User: The target is an N-acetyltransferase domain-containing protein, or possibly one domain of it, and the design is a 76-residue minibinder.

Target sequence: MSFQIREATIDDIDALCSLTKELKGSSISYEDMNNRLQFVQMSPFDFLYVYEEEETIFGLLGFRIRENLEDVTRYGEISIISVDSTIRRKGIGQVLMDYAEQLAKTHNCIGTWLVSGTNRLEAHPFYKKLGYEVNGYRFVKYF

Starting binder: ELEKYKKVYLFAFAKFEDGEVKSSIALLVVKKDGKWVASYVSNGIPKEINSAKTLEDLKKKFEDEGYKVAVVPLKQ

Backbone model:
């Protein structure tokens, strides 16, 4: 068996839409996903990767470099991570997280962080096993 | 730091056993003094793990240790 991690391309949009739907339960249109992909491709601080086995995409990883203006520090944000629920192979999420952490380190980030909503409690043991700690609240206001 | 290298890669490594990931690591790979050097970056300091004359040879060294290897170019 072989696998590949590579940057997402326009040919991946259907897989990206499918994997984000699995995570959120709602769909992003092809056009909206294409616009997001173009933004990521032009940004030196945003990354979108796919995990592929034998030409089939089974996972995605979104990553952002966050500069702190108040402190001269950098964090790597894992903005999205999703693994196809039909795949029987365990540990793909760990591969993607290990990749993201090294990516952050190579960009001189002092750490990585992510937001896992209260509706994702089943994922919290996974992050805690990888050494993540809960240290704050996300406050949200919709317009 | 990455700006001083013309081409930068991450190699993502995984060992699989019975359909499960047994170990996983990612290393920074840059060309330095005529060789491709794989390093683990900690506290902003790369520590060399392995090197080879070509990317393919470097990949093969890890494959010979039982890893599956993904070669990922990074944005410059």
């Amino acid at each position: 068996m072989s696998f590949q991690i590579r940057e997402a391309t326009i040919d991946d949009i259907d897989a990206l839409c499918s994997l984000t739907k699995e995570l959120k339960g709602s769909s992003i249109s092809y056009e909206d996903m294409n616009n997001r992909l173009q933004f990521v491709q032009m940004s030196p601080f945003d990354f979108l990767y796919v995990y592929e086995e034998e030409e089939t995409i089974f996972g995605l990883l979104g990553f952002r470099i966050r500069e702190n203006l108040e402190d001269v520090t950098r964090y790597g944000e894992i903005s999205i991570i999703s693994v196809d629920s039909t795949i029987r192979r365990k540990g793909i999420g760990q591969v993607l997280m290990d990749y993201a952490e090294q990516l952050a380190k190579t960009h001189n980030c002092i750490g990585t962080w992510l937001v896992s909503g209260t509706n994702r409690l089943e994922a919290h043991p996974f992050y805690k096993k990888l050494g993540y700690e809960v240290n704050g609240y996300r406050f949200v206001k919709y317009f | 730091e990455l700006e001083k290298y013309k081409k930068v890669y991450l190699f993502a490594f995984a060992k699989f056993e019975d359909g499960e990931v047994k170990s996983s690591i990612a290393l920074l790979v840059v060309k330095k003094d005529g060789k491709w050097v794989a390093s683990y970056v900690s506290n902003g300091i790369p520590k060399e793990i392995n090197s080879a004359k070509t990317l393919e040879d470097l990949k093969k060294k890890f494959e010979d240790e039982g890893y599956k290897v993904a070669v990922v170019p990074l944005k410059q």

Where do they meet?

Expert: The target's site includes a helical stretch from I92 to H107, the preceding loop at R89 to G91, and neighboring strands bearing F3, I5 and F47. The binder covers it mainly with strands of its own. All structures and binding effects here come from computation, with nothing measured.

User: Each trial mutates the template, meaning the best binder so far. What happens in the first, V21E with S24A?

Expert: Predicted affinity is much lower, so the template stays. Binder V21 packs against target G91 and V95, while binder S24 hydrogen-bonds to target D98. The variant has no reliable pose. A charge on a nonpolar patch and a missing hydroxyl are both plausible costs.

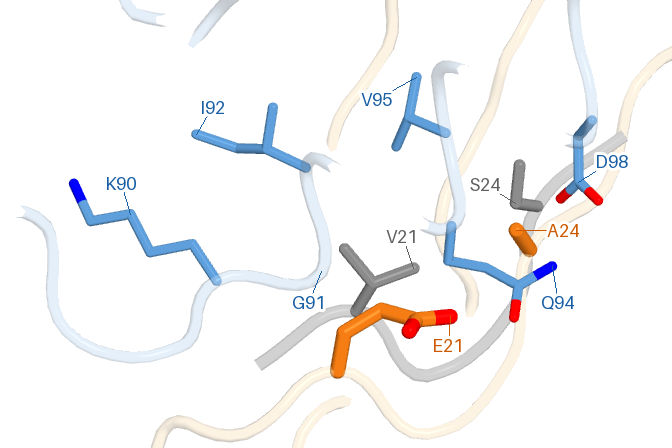
V21E and S24A near target K90, G91, V95 and D98, with old side chains gray, new ones orange and target residues blue. These views use one predicted model apiece and draw its polar contacts as dashes; the text goes by what most predictions agree on, which may be fewer bonds.

User: And A12G, F16Y and E20K together?

Expert: They are predicted to diminish binding and are dropped. Binder F16 rests on target M1 and F3, whereas binder A12 and E20 only graze the site. No dependable pose emerges, but glycine might loosen the strand, or tyrosine's hydroxyl might suit that nonpolar spot poorly.

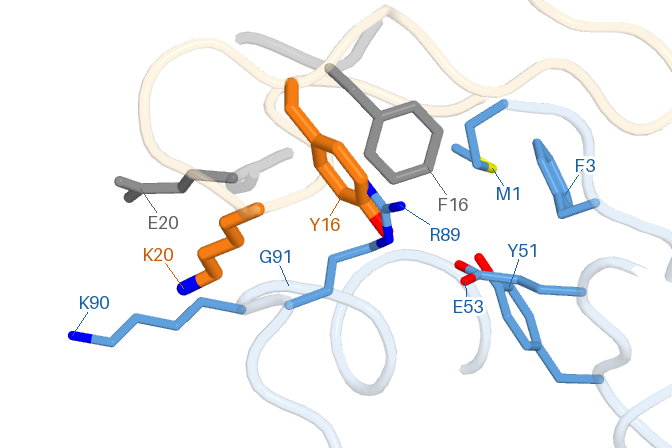
F16Y and E20K, overlaid on the template's pose, near target M1, F3 and K90.

User: What about E3D, A14I and E20K?

Expert: Predicted affinity is essentially unchanged, and the template stands. Binder I14 keeps alanine's contact with target F3 and reaches V95, binder K20 packs on target K90, and position 3 makes no lasting contact. Binder S24, K68 and L74 lose some packing, perhaps offsetting the gains. Lysine's tolerance here points to A12G or F16Y in the previous trial.

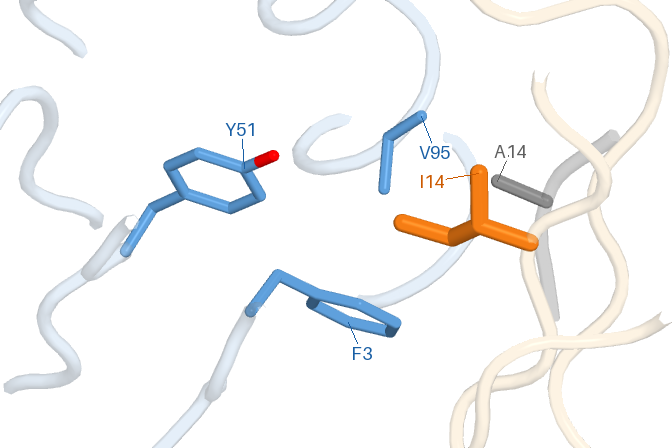
A14I beside target F3, Y51 and V95.

User: How does L28I fare?

Expert: It is predicted to diminish binding and is set aside. Binder L28 lies against target T106, and the isoleucine variant cannot be placed with confidence. Both residues are hydrophobic and equal in size, so shape probably matters: isoleucine branches closer to the backbone.

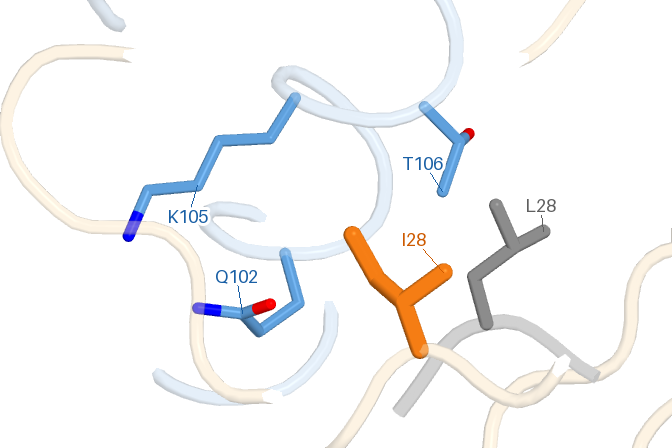
L28I near target Q102, K105 and T106.

User: S24M with G44A?

Expert: Predicted affinity is far lower, so neither is kept. Methionine cannot reproduce binder S24's hydrogen bond to target D98. Binder G44 only brushes target N108, although alanine could strain its loop. With the pose uncertain, either may be responsible.

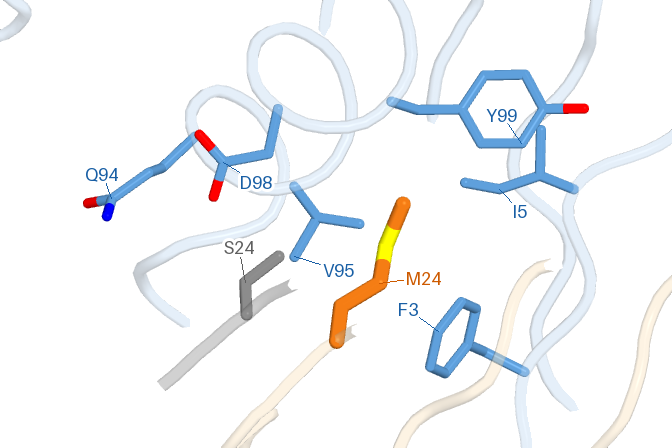
S24M near target V95, D98 and Y99.

User: What do F16V, V41R and K75M do?

Expert: This set is predicted to diminish binding sharply and is discarded. Binder F16 loses the ring that covers target M1 and F3, and arginine at binder 41 brings positive charge beside target K105. Binder K75 loses the amine that can hydrogen-bond to the backbone of target V40, S43 and D46. No credible pose remains to distinguish these effects.

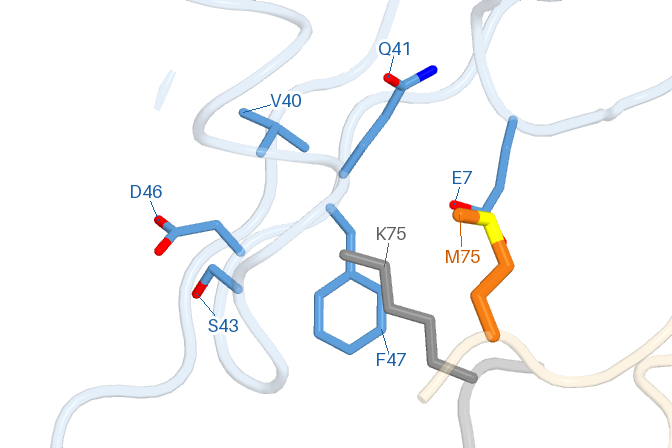
K75M, overlaid on the template's pose, near target V40, S43, D46 and F47.

User: And A14R with S24R?

Expert: Predicted affinity is much lower, leaving the template as it is. Binder A14 and S24 are small residues against target F3 and V95, respectively. Long, charged arginines may be hard to accommodate there, even with acidic target D98 nearby, though the new pose is too uncertain to confirm that.

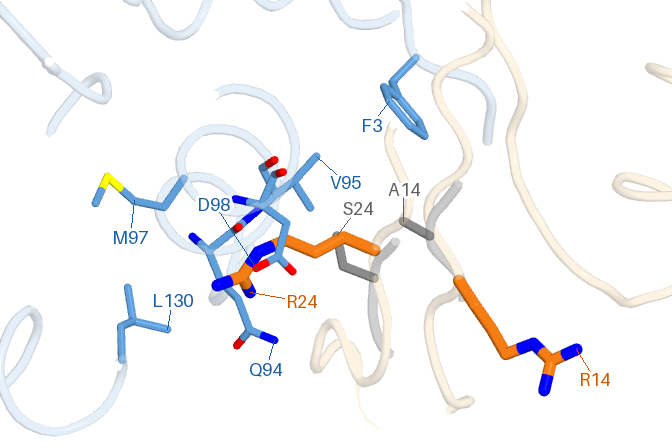
S24R and A14R, overlaid on the template's pose, near target F3, V95 and D98.

User: What comes of S24F and L27K?

Expert: The pair is predicted to diminish binding greatly and goes no further. There is no trustworthy pose. Phenylalanine replaces the hydroxyl bonded to target D98 with a bulky ring, while binder L27, only glancing off target Q102, becomes charged. Every S24 replacement so far has had a companion mutation, so serine's importance remains an inference.

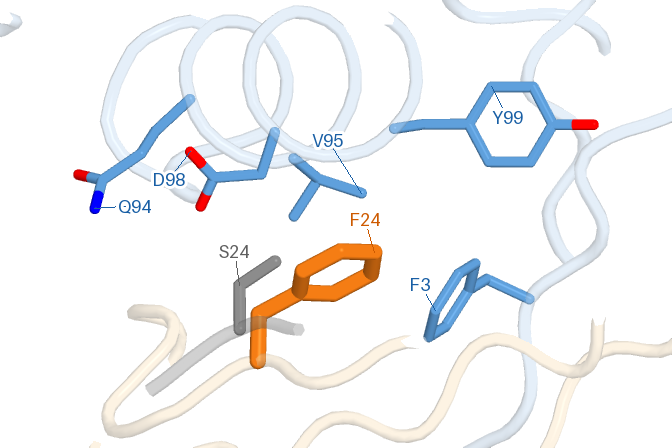
S24F near target V95, D98 and Y99.

User: L27I with V41Q?

Expert: Predicted affinity is far lower, and both are left behind. Binder V41 packs against target K105, a fit that longer, polar glutamine could disturb. Isoleucine changes the branching at binder 27, which has little target contact. The variant's placement is unreliable, so the cause stays open.

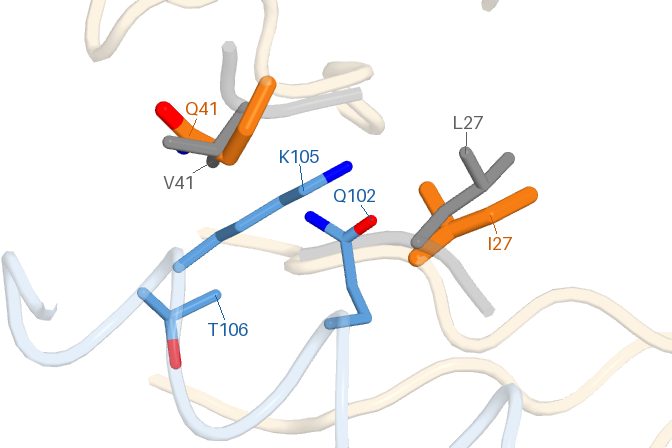
V41Q and L27I, overlaid on the template's pose, near target Q102, K105 and T106.

User: What does L27G do alone?

Expert: It is predicted to diminish binding severely and is not retained. No convincing pose survives, which the loss of a faint contact with target Q102 hardly explains. Strand side chains alternate sides, so binder L27 probably faces away from its interface neighbors A26 and L28 and supports the binder's fold.

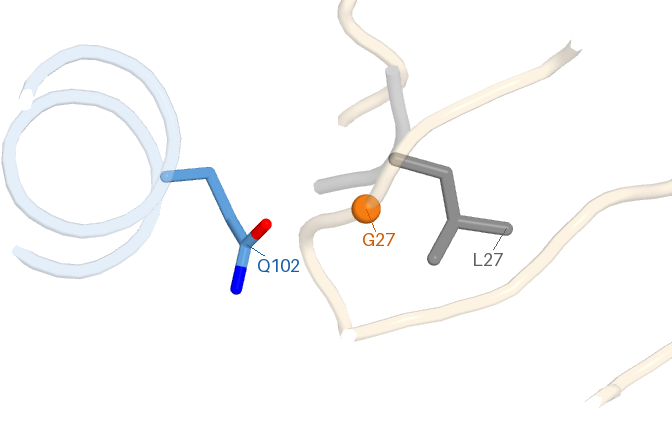
L27G beside target Q102.

User: And G19A?

Expert: Predicted affinity is higher, and this becomes the template. Binder G19 only skims target R89 and K90, but A19 forms a backbone hydrogen bond with K90. Binder D18 gains a backbone hydrogen bond to target R89, and binder V21 packs against that arginine too. Alanine may restrict the loop to a shape that suits the target's.

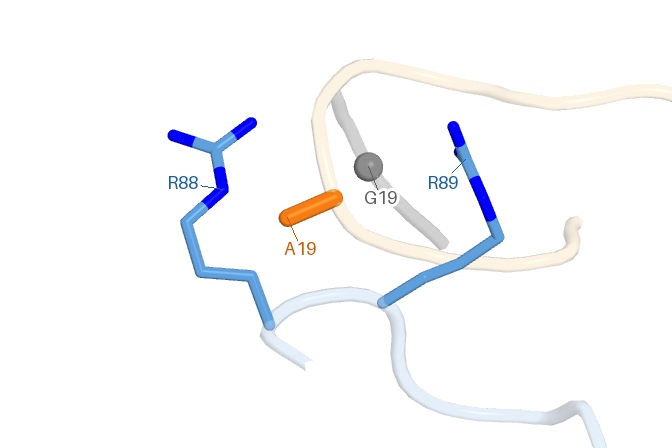
G19A near target R88 and R89.

User: What about L10E and E20W?

Expert: Together they are predicted to diminish binding strongly, so the G19A template stays. Binder L10 nestles against target Y99, Q102 and L103, a largely nonpolar patch where burying glutamate should be costly. Tryptophan also adds bulk near target R89 and K90. Neither can be assessed in a reliable pose.

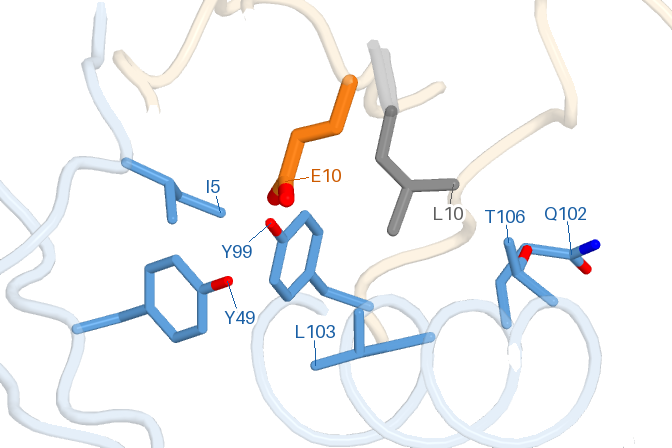
L10E, overlaid on the template's pose, near target Y99, Q102 and L103.

User: A19G with E20R?

Expert: Predicted affinity is much lower, and the pair is dropped. Glycine undoes the mutation that brought the bond to target K90, and arginine sits near basic target R89 and K90. The pose becomes uncertain although the starting binder also has G19, which suggests E20R contributes. Charge alone seems insufficient, since lysine is tolerated there in the third trial.

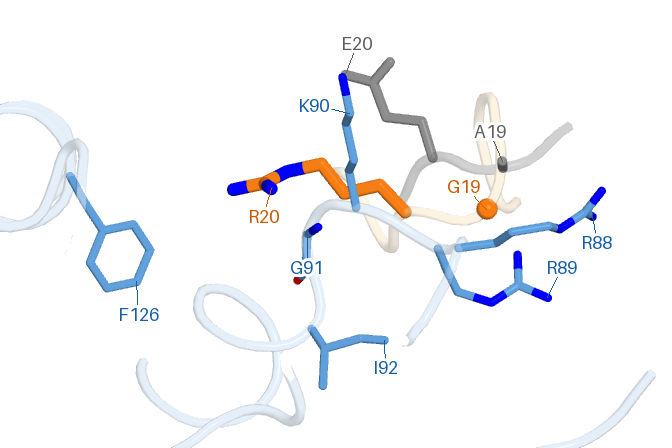
E20R and A19G, overlaid on the template's pose, near target R89, K90 and G91.

User: How about L10E, A14L and F16L?

Expert: The combination is predicted to diminish binding substantially and is not adopted. Glutamate again faces target Y99 and L103, while both binder positions 14 and 16 change shape against target F3. No firm pose results. Both L10E variants fit a need for a nonpolar side chain, though neither isolates it.

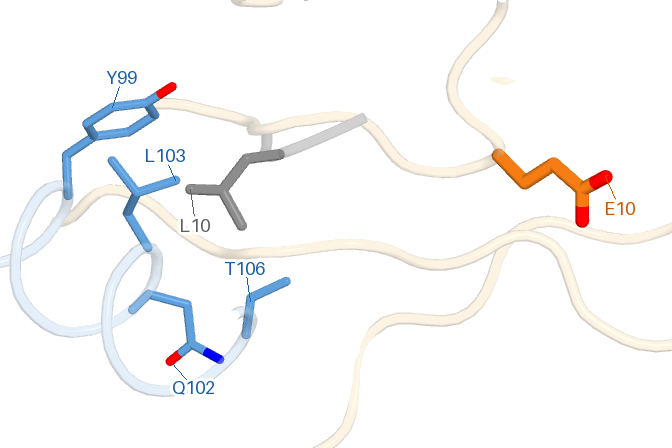
L10E, overlaid on the template's pose, near target Y99, L103 and T106.

User: What happens with L10I, V41D and K47E?

Expert: They are predicted to boost binding, and all enter the template. Binder I10 preserves the packing on target Y99, Q102 and L103. Binder D41 replaces valine's packing on target K105 with a hydrogen bond involving backbone, and its negative charge may suit that lysine. Binder 47 makes no persistent contact either way. Binder L74 gains target T106, while binder Y40 lets go of target Q102 and K105. The credit cannot be divided.

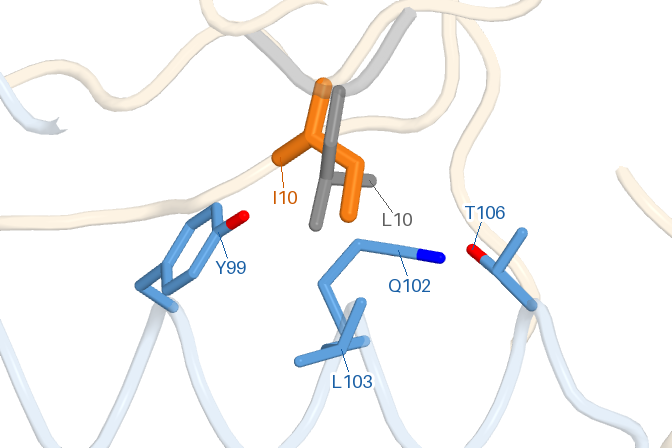
L10I among target Y99, Q102, L103 and T106.

User: And L2I with A70S?

Expert: Predicted affinity is higher, so both carry forward. Binder S70 keeps alanine's packing on target F3 and Q4 and adds a hydrogen bond to the backbone of target I5. Binder I2 holds target T106 but loses H107. The small hydroxyl reaching a backbone partner is the likelier benefit, though it is not tested alone.

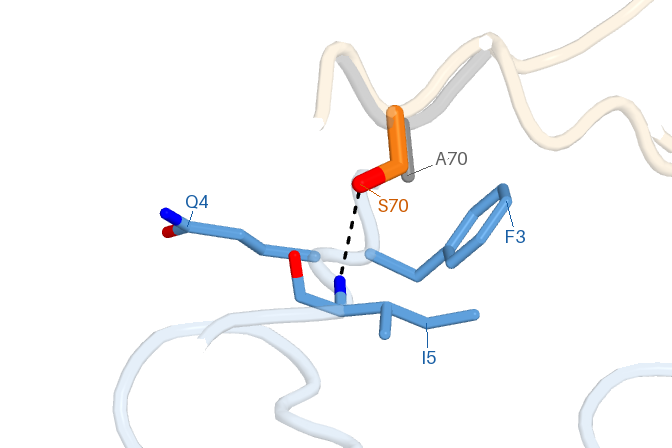
A70S beside target F3, Q4 and I5.

User: I2L with F13L?

Expert: This pair is predicted to boost binding and joins the template. Restoring binder L2 recovers target H107, while binder 13 gives up a marginal contact with target F3. Binder E20 and V21 now pack on target K90, but the backbone bonds from binder D18 and A19 disappear. Either mutation could account for the net gain.

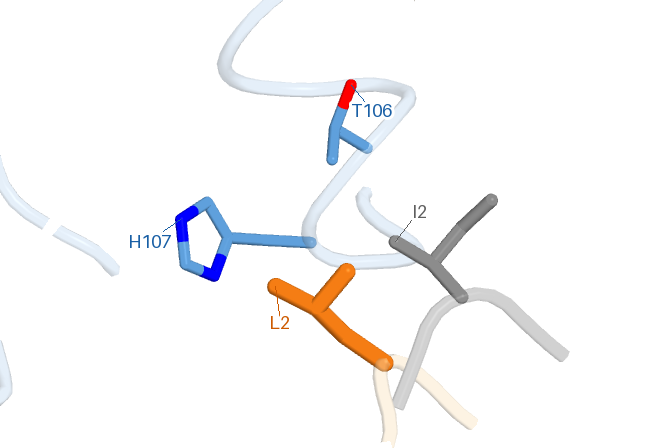
I2L beside target T106 and H107.

User: What do V21W and K75A do?

Expert: Predicted affinity is far lower, and the template is unchanged. Binder W21 packs on target G91 and Q94, losing valine's contact with V95 and the backbone bond to K90, perhaps because the large ring displaces the strand. Binder A75 loses lysine's hydrogen bonds to the backbone of target S43 and D46 and its packing on F47. Both losses may matter.

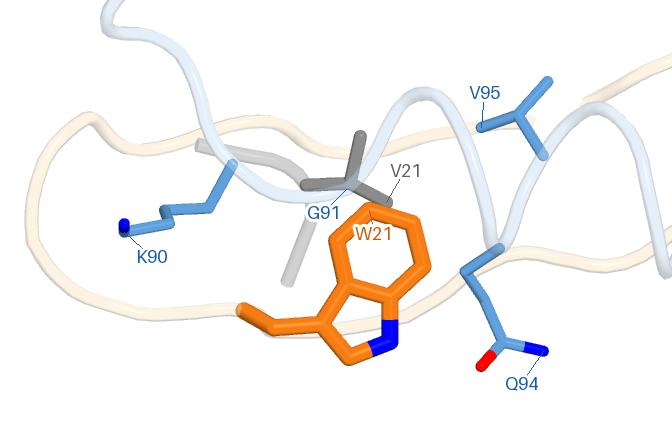
V21W near target K90, G91, Q94 and V95, with the old binder overlaid on the new pose.

User: Which design is best overall?

Expert: The template from the I2L and F13L trial. It differs from the start by L10I, F13L, G19A, V41D, K47E and A70S, with much higher predicted affinity and a confidently modelled interface.

Final binder: ELEKYKKVYIFALAKFEDAEVKSSIALLVVKKDGKWVASYDSNGIPEEINSAKTLEDLKKKFEDEGYKVSVVPLKQ

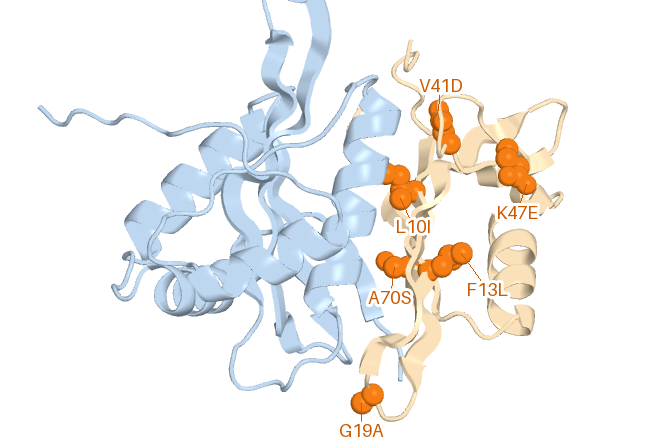
The final complex, with the target pale blue, the binder pale orange and side chains that differ from the start as orange spheres.

User: So what does this target want from a binder?

Expert: The predictions favor nonpolar packing along its helix: binder leucine or isoleucine at 10 against target Y99 and L103, valine at 21 against target G91 and V95, and leucines at 2, 28 and 74 around target T106. Binder F16 and a modest nonpolar residue at 14 cover target F3.

They also favor well-placed polar partners: binder S24 for target D98, D41 for target K105, S70 for the backbone of target I5, and K75 for that of target S43 and D46. Binder V21's backbone pairs with target K90.

The clearest evidence, from single mutations, supports alanine at binder 19 and warns against isoleucine at 28 or glycine at 27. More tentatively, the predictions argue against charge at binder 10, 14 or 21, bulk at 21 or 24, and removing the hydroxyl at 24 or the amine at 75.